# Mutating a minibinder against Listeria grayi thioredoxin

The target is thioredoxin from Listeria grayi: MDIWARPDLEQAESLDKNFYVYFFTPMCGACQFASQLIEIIEQSDDWEQPLAKMDLNFVPEVAERLQITSVPALVFFENGKAKRISYDLGNISSIYDFFQK

The starting binder is an 85-residue miniprotein: PPEEEYTRRLARILMRGIIRLMEDREEQERFKEELVREDPEFQARVLRVLLEHMNGSSDFVRDFKEAYYEVRAEMRGSDGGSDRQ

Folding the sequences together gives this model.
């Protein structure tokens, strides 16, 4: 997963792209576990959508406007707009299902 | 049945992803060859064992290898039953 800062997100939004963002914080065990599961899926042959991660500590305004209430969180952007969010990132099947929608 | 198809797809994705995370290239290639053999029953059983251990932070490569050899041994053991005539 590529690490994004706020300008990377804003550029992708302004270009009306379809992409996923994984929001995390350092020193978060649940976030480290979810990151490993997402990486496993990313390494499969079936994955081609853009996927990035962002440290929520550096983007509190983003957290507010997207109404992100906890980490880990996974958000799908469709045509530059946040459309779906999941906090159910503790098992591989829930993460897999989120990507299949 | 849709549940069996879902399990097979999830198993292949999970194994493929974990195998690609292996740092040992010879080991990675060996497990890639196993995945190509397409034994759905074996893969489904490995998935079940692996999911029992994926509850929190873990070494997924180690957990996968342990599940793989456990199931391999179980399936070879089941062939060892005797049928007398």

The site on the target is mostly helical, with hydrophobic F33, L37, I40, I41, I92 and Y96 among polar residues such as Q43, S44 and D97, beside a loop carrying D45 and D46. The binder meets it with helix 1 and with F60 on helix 4.

All structures and binding effects here come from computation, not experiment. Each mutant is built on the current lead, initially the starting binder, and compared with it.

## Y6R/I13V

In binder helix 1, Y6 touches target Y96 and hydrogen-bonds to D97, while I13 rests against target S44, D46 and Y96. Should Y6R/I13V be considered a predicted gain-of-binding mutant?

Result: No, it is about neutral, and the lead stays. R6 forms a salt bridge with target D97, perhaps offsetting the lost ring contact. V13 touches target I41, S44 and Y96.

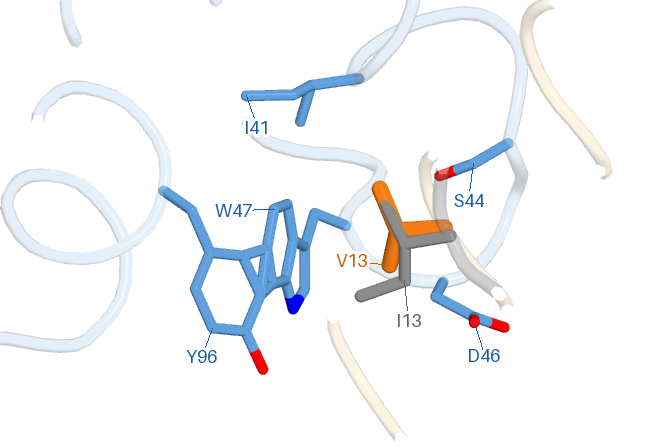
I13V near target I41, S44, D46 and Y96, with the old side chain gray, the new one orange and target residues blue. Only one of the repeated predictions is pictured each time, with dashes for its possible hydrogen bonds; the text follows the consensus of the predictions, so the two can differ.

## L10Q/G17K

Also in helix 1, L10 lies against target S93 and Y96, and G17 grazes target I40, Q43 and S44. Does L10Q/G17K reduce predicted affinity?

Result: Yes, sharply, and no reliable pose emerges. Lysine may not fit where glycine sat, or glutamine may suit Y96 poorly.

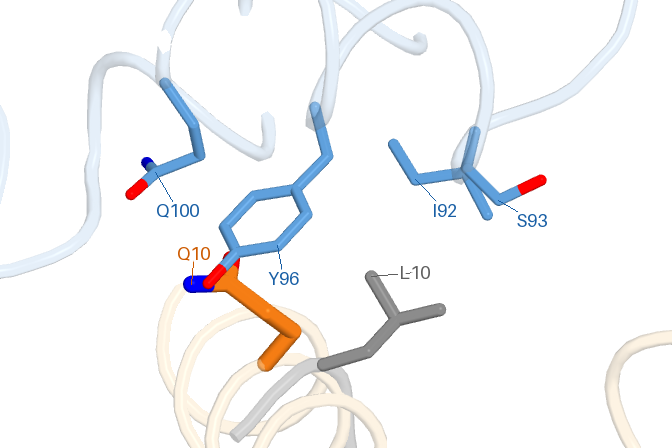
L10Q, overlaid on the lead's pose, near target I92, S93 and Y96.

## I13V/G17D

Binder I13 meets target S44, D46 and Y96, one helical turn from G17. After I13V/G17D, how well is the binder expected to bind?

Result: Probably far less well, and its placement is uncertain. I13V was tolerated alongside Y6R, so suspicion falls on D17, which adds bulk and negative charge near an acidic target loop.

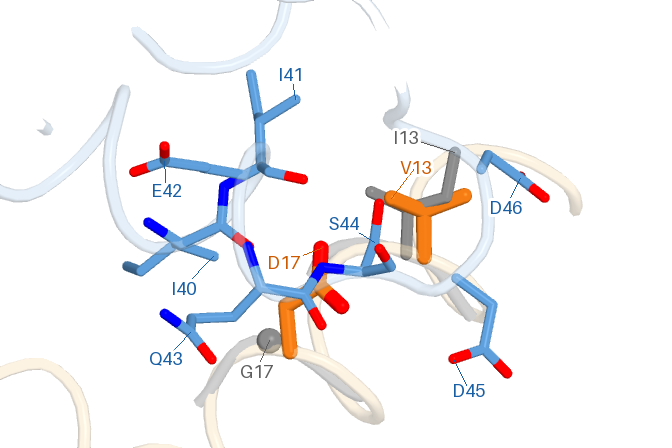
I13V/G17D, overlaid on the lead's pose, near target I40, Q43, S44, D45 and D46.

## I13T/R20K

Binder I13 borders target D46. Further along helix 1, R20 hydrogen-bonds to the backbone of target Q43 and pairs with D45. Does predicted binding go down after I13T/R20K?

Result: No, it goes up, and this mutant becomes the current lead. T13 hydrogen-bonds to target D46 and still touches Y96. K20 loses the backbone bond but keeps the salt bridge. A small hydroxyl-bearing residue plausibly suits the acidic loop, though either mutation could be responsible.

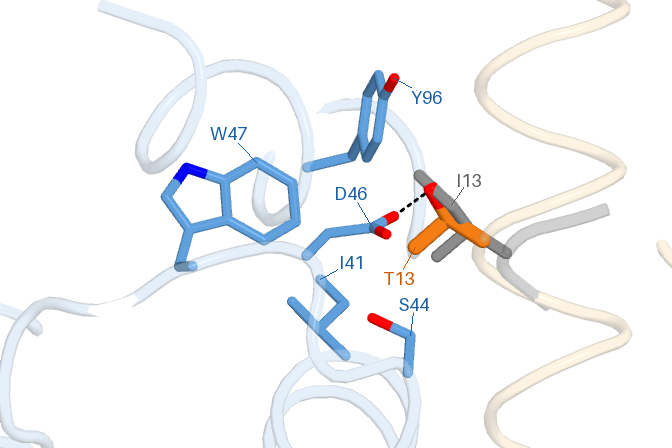
I13T beside target S44, D46 and Y96.

## R16S/G17Q

Binder R16 hydrogen-bonds to the backbone of target S44 and pairs with D46, while G17 lies close to S44. Should R16S/G17Q count as a predicted gain of binding?

Result: No, it is a large loss, with no dependable pose. Serine cannot form the salt bridge, and glutamine may crowd the target helix.

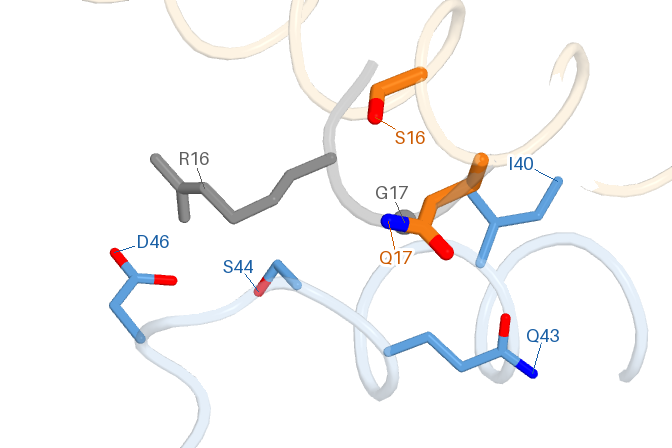
R16S/G17Q near target I40, Q43, S44 and D46.

## T13F/I18L

Binder T13 hydrogen-bonds to target D46, and I18 in the same helix touches target I40. Does T13F/I18L reduce predicted affinity?

Result: Yes, it does. L18 keeps the I40 contact. F13 reaches target I41, S44, D46 and Y96 but offers no hydroxyl, and binder R16 loses its hold on S44. The ring may be too bulky here.

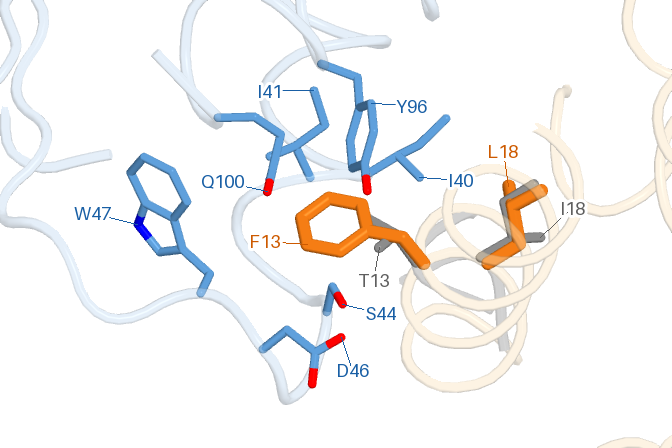
T13F/I18L among target I40, I41, S44, D46 and Y96.

## R9V/L10V/F60W

Binder R9 brushes target Y96 and L10 leans on it, while F60 nestles among target F33, Q36, L37 and I40. After R9V/L10V/F60W, how well is the binder expected to bind?

Result: Probably much less well, and the model cannot place it reliably. Tryptophan may overfill its patch, and the valines may weaken helix 1.

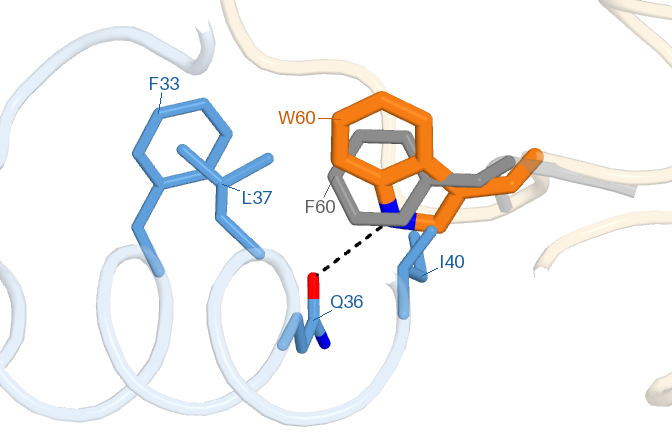
F60W with target F33, Q36, L37 and I40.

## Y6W/G17T/F60M

Binder Y6 engages target Y96 and D97, G17 skims the helix bearing I40, and F60 covers the patch around L37. Does predicted binding fall after Y6W/G17T/F60M?

Result: Yes, steeply, leaving no trustworthy pose. Crowding at position 17 is again plausible, but losing the Y6 hydroxyl or the F60 ring could also matter.

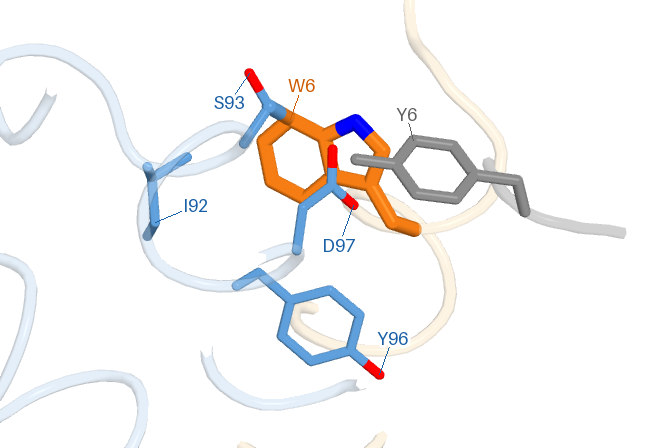
Y6W near target S93, Y96 and D97.

## I18A/L51Q

Binder I18 touches target I40, and L51 in helix 3 just reaches target I92. Should I18A/L51Q be considered a predicted gain-of-binding mutant?

Result: No, it is about neutral, so the lead stays. A18 nearly lets go of I40, while Q51 touches target I92 and hydrogen-bonds to S93. Binder F60 loses target F33 and Q36, so gains and losses may cancel.

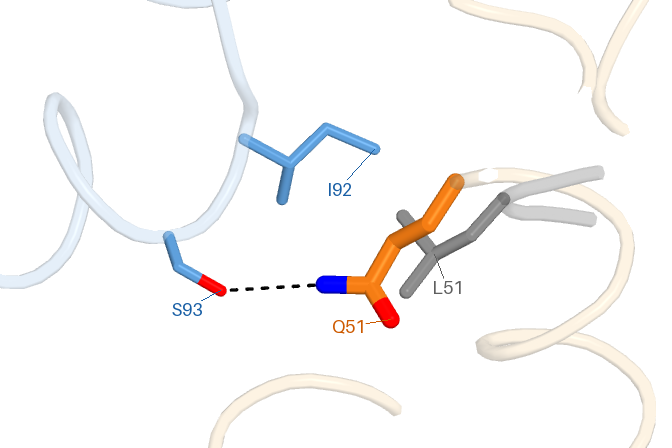
L51Q beside target I92 and S93.

## L14I/R16K/L21Q

Along helix 1, L14 touches target I40 and I92, R16 engages S44 and D46, and L21 rests on E39 and Q43. Does L14I/R16K/L21Q reduce predicted affinity?

Result: No, it raises it, and all three mutations enter the current lead. I14 keeps target I92, K16 keeps the D46 salt bridge, and Q21 hydrogen-bonds to Q43. Binder M54 now also reaches I92. An amide may suit this polar edge better than leucine, though no mutation is tested alone.

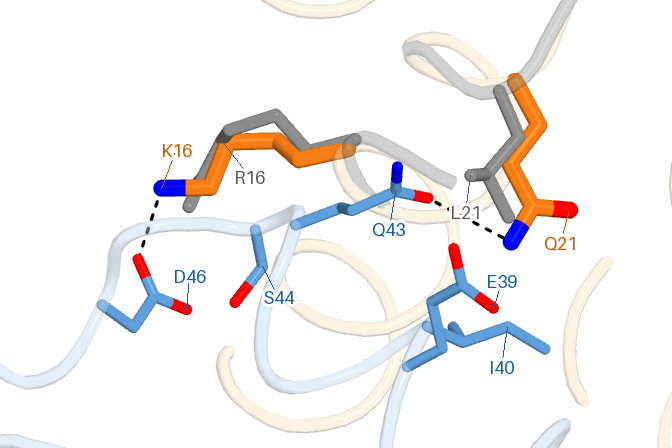
R16K/L21Q near target E39, Q43, S44 and D46.

## Y6H/K16Y

Binder Y6 lies against target Y96 and bonds to D97, while K16 touches S44 and pairs with D46. After Y6H/K16Y, how well is the binder expected to bind?

Result: Probably less well. H6 keeps the D97 bond and Y96 contact. Y16 touches target D45 but forms no salt bridge, and binder T13 loses its bond to D46. A looser grip on the loop is the likely cost.

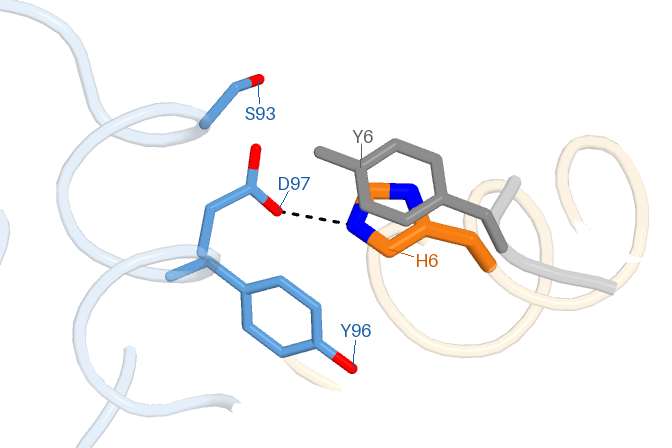
Y6H with target S93, Y96 and D97.

## T13N/I14V/I18V

Binder T13 sits among target I41, S44, W47 and Y96 and bonds to D46. I14 touches target I92, and I18 touches I40. Does predicted binding go down after T13N/I14V/I18V?

Result: Yes, a long way. N13 hydrogen-bonds to target S44 and D46 but gives up I41 and W47, while both valines retain hydrophobic contacts. Binder K16 switches from D46 to D45, and K20 loses its salt bridge. Shallower packing and disturbed charge pairing may outweigh the added hydrogen bond.

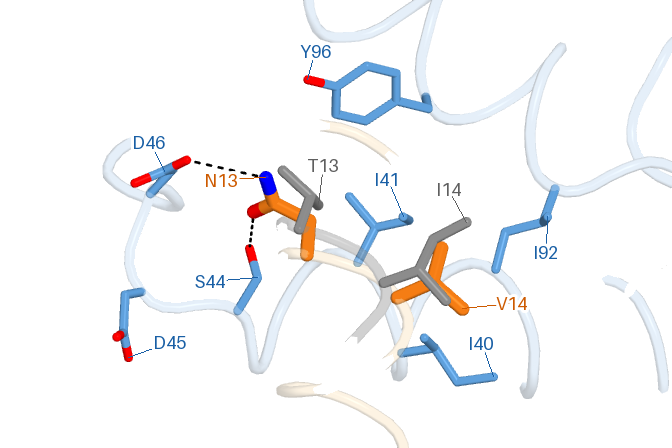
T13N/I14V near target I40, I41, S44, D46, I92 and Y96.

## Y6F/F60L

Binder Y6 hydrogen-bonds to target D97, and F60 spans target F33, Q36, L37 and I40. Should Y6F/F60L count as a predicted gain of binding?

Result: No, it is a large loss. F6 still touches Y96 and D97 but cannot hydrogen-bond, and L60 reaches only I40. Both ends of the interface probably suffer.

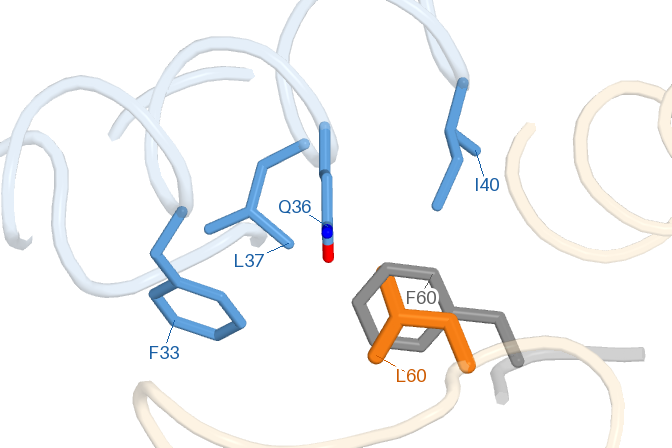
L60 replacing F60 near target F33, Q36, L37 and I40.

## L10Q/M54Y

Binder L10 touches target Y96, and M54 in helix 3 touches target I92. Does L10Q/M54Y reduce predicted affinity?

Result: Yes, it does. Q10 keeps Y96 and hydrogen-bonds to target S93, while Y54 leaves I92 for target F33. Less hydrophobic cover around I92 and Y96 may be the cause. Since Q10 permits a pose here, G17K looks the likelier culprit in L10Q/G17K.

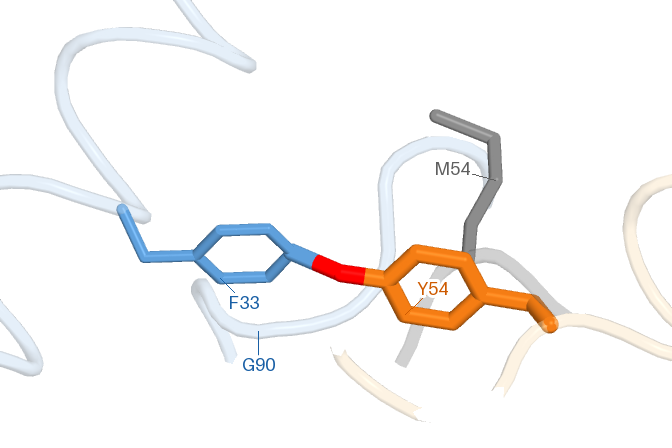
M54Y near target F33 and G90, with the lead overlaid on the mutant's pose.

## M75L/D79G

Binder M75 and D79, in helix 4, make no lasting contact with the target. After M75L/D79G, how well is the binder expected to bind?

Result: Probably about as well as before, and the lead stays. Neither new residue engages the target, which fits the outcome.

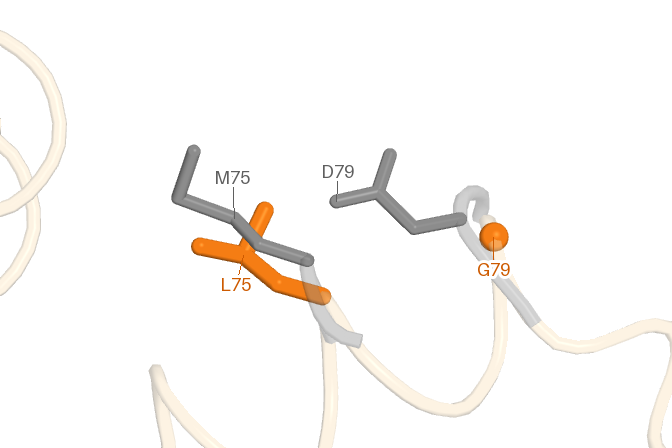
M75L/D79G, with no target residue near enough to draw.

## Q21L/F60Y

Binder Q21 hydrogen-bonds to target Q43, and F60 sits against target F33, Q36, L37 and I40. Does predicted binding fall after Q21L/F60Y?

Result: Yes, it falls. L21 touches target E39, I40 and Q43 without the bond. Y60 keeps the ring's contacts and hydrogen-bonds to Q36, while binder M54 loses target I92. The new bond apparently does not repay these losses.

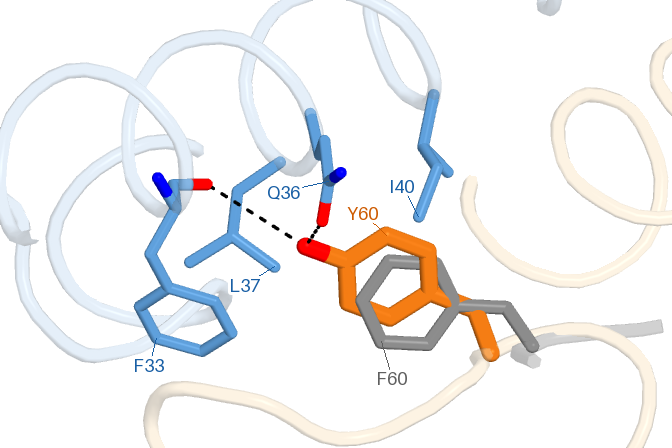
F60Y among target F33, Q36, L37 and I40.

## I18L/H53A

Binder I18 touches target I40, while H53 in helix 3 has no persistent target contact. Should I18L/H53A be considered a predicted gain-of-binding mutant?

Result: Yes, and it becomes the current lead. L18 still touches I40 and A53 stays clear of the target, while binder L10 and Q21 settle against target S93 and Q43. The contacts explain little, though both new residues favor helices and may steady the binder. The earlier T13F/I18L loss now points more toward F13.

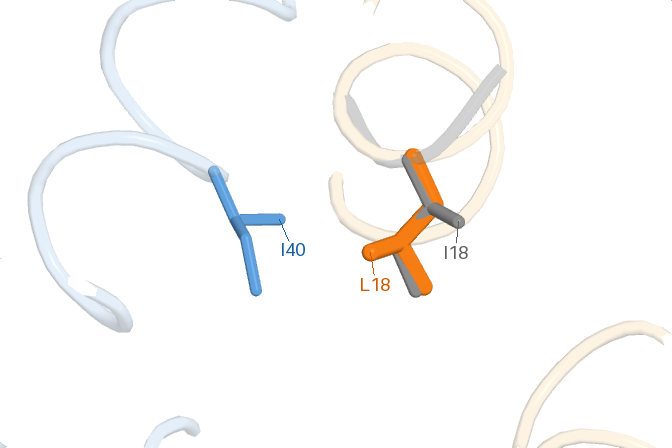
I18L beside target I40.

## K20R/Q21H

Binder K20 touches target Q43 and pairs with D45, and Q21 hydrogen-bonds to Q43. Does K20R/Q21H reduce predicted affinity?

Result: Yes, it does, so the lead stays. R20 keeps the salt bridge and bonds to the backbone of Q43. H21 touches target E39, I40 and Q43 but makes no hydrogen bond. As with Q21L, losing the amide may be the cost.

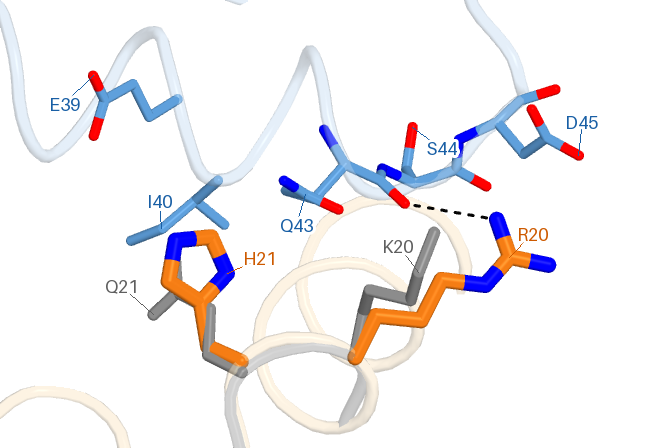
K20R/Q21H near target E39, I40, Q43 and D45.

## What this target wants from a binder

The best design carries I13T/L14I/R16K/I18L/R20K/L21Q/H53A: PPEEEYTRRLARTIMKGLIKQMEDREEQERFKEELVREDPEFQARVLRVLLEAMNGSSDFVRDFKEAYYEVRAEMRGSDGGSDRQ

Its modelled interface is confident, and it is predicted to bind far better than the starting binder.

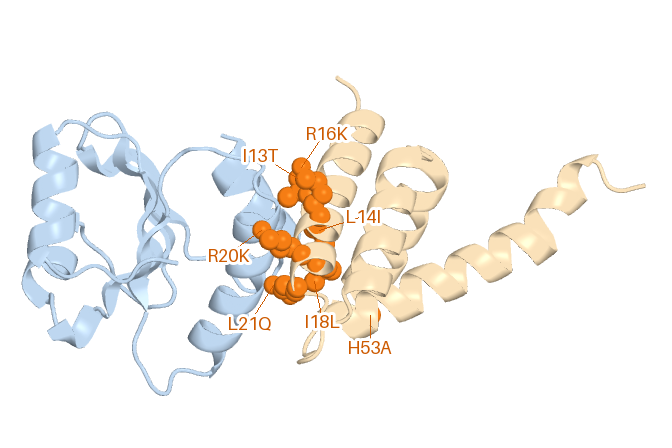
The final complex, with the target pale blue, the binder pale orange and side chains changed from the start as orange spheres.

The predictions favor hydrophobic binder residues over the target's nonpolar patches: L10 on Y96, I14 and M54 on I92, L18 on I40, and phenylalanine at 60 across F33, Q36, L37 and I40. At the polar margins they favor complementary partners: a hydrogen-bond donor at binder position 6 for target D97, a small threonine at 13 for D46, lysines at 16 and 20 for D46 and D45, and glutamine at 21 for Q43.

They argue against replacing binder G17, where the helices seem to leave little room, and against replacing F60, removing the positive charge at 16, or putting phenylalanine or asparagine at 13. Because mutations always came in groups, these preferences are inferences, and an extra hydrogen bond does not guarantee better predicted binding when packing or charge pairing is lost with it.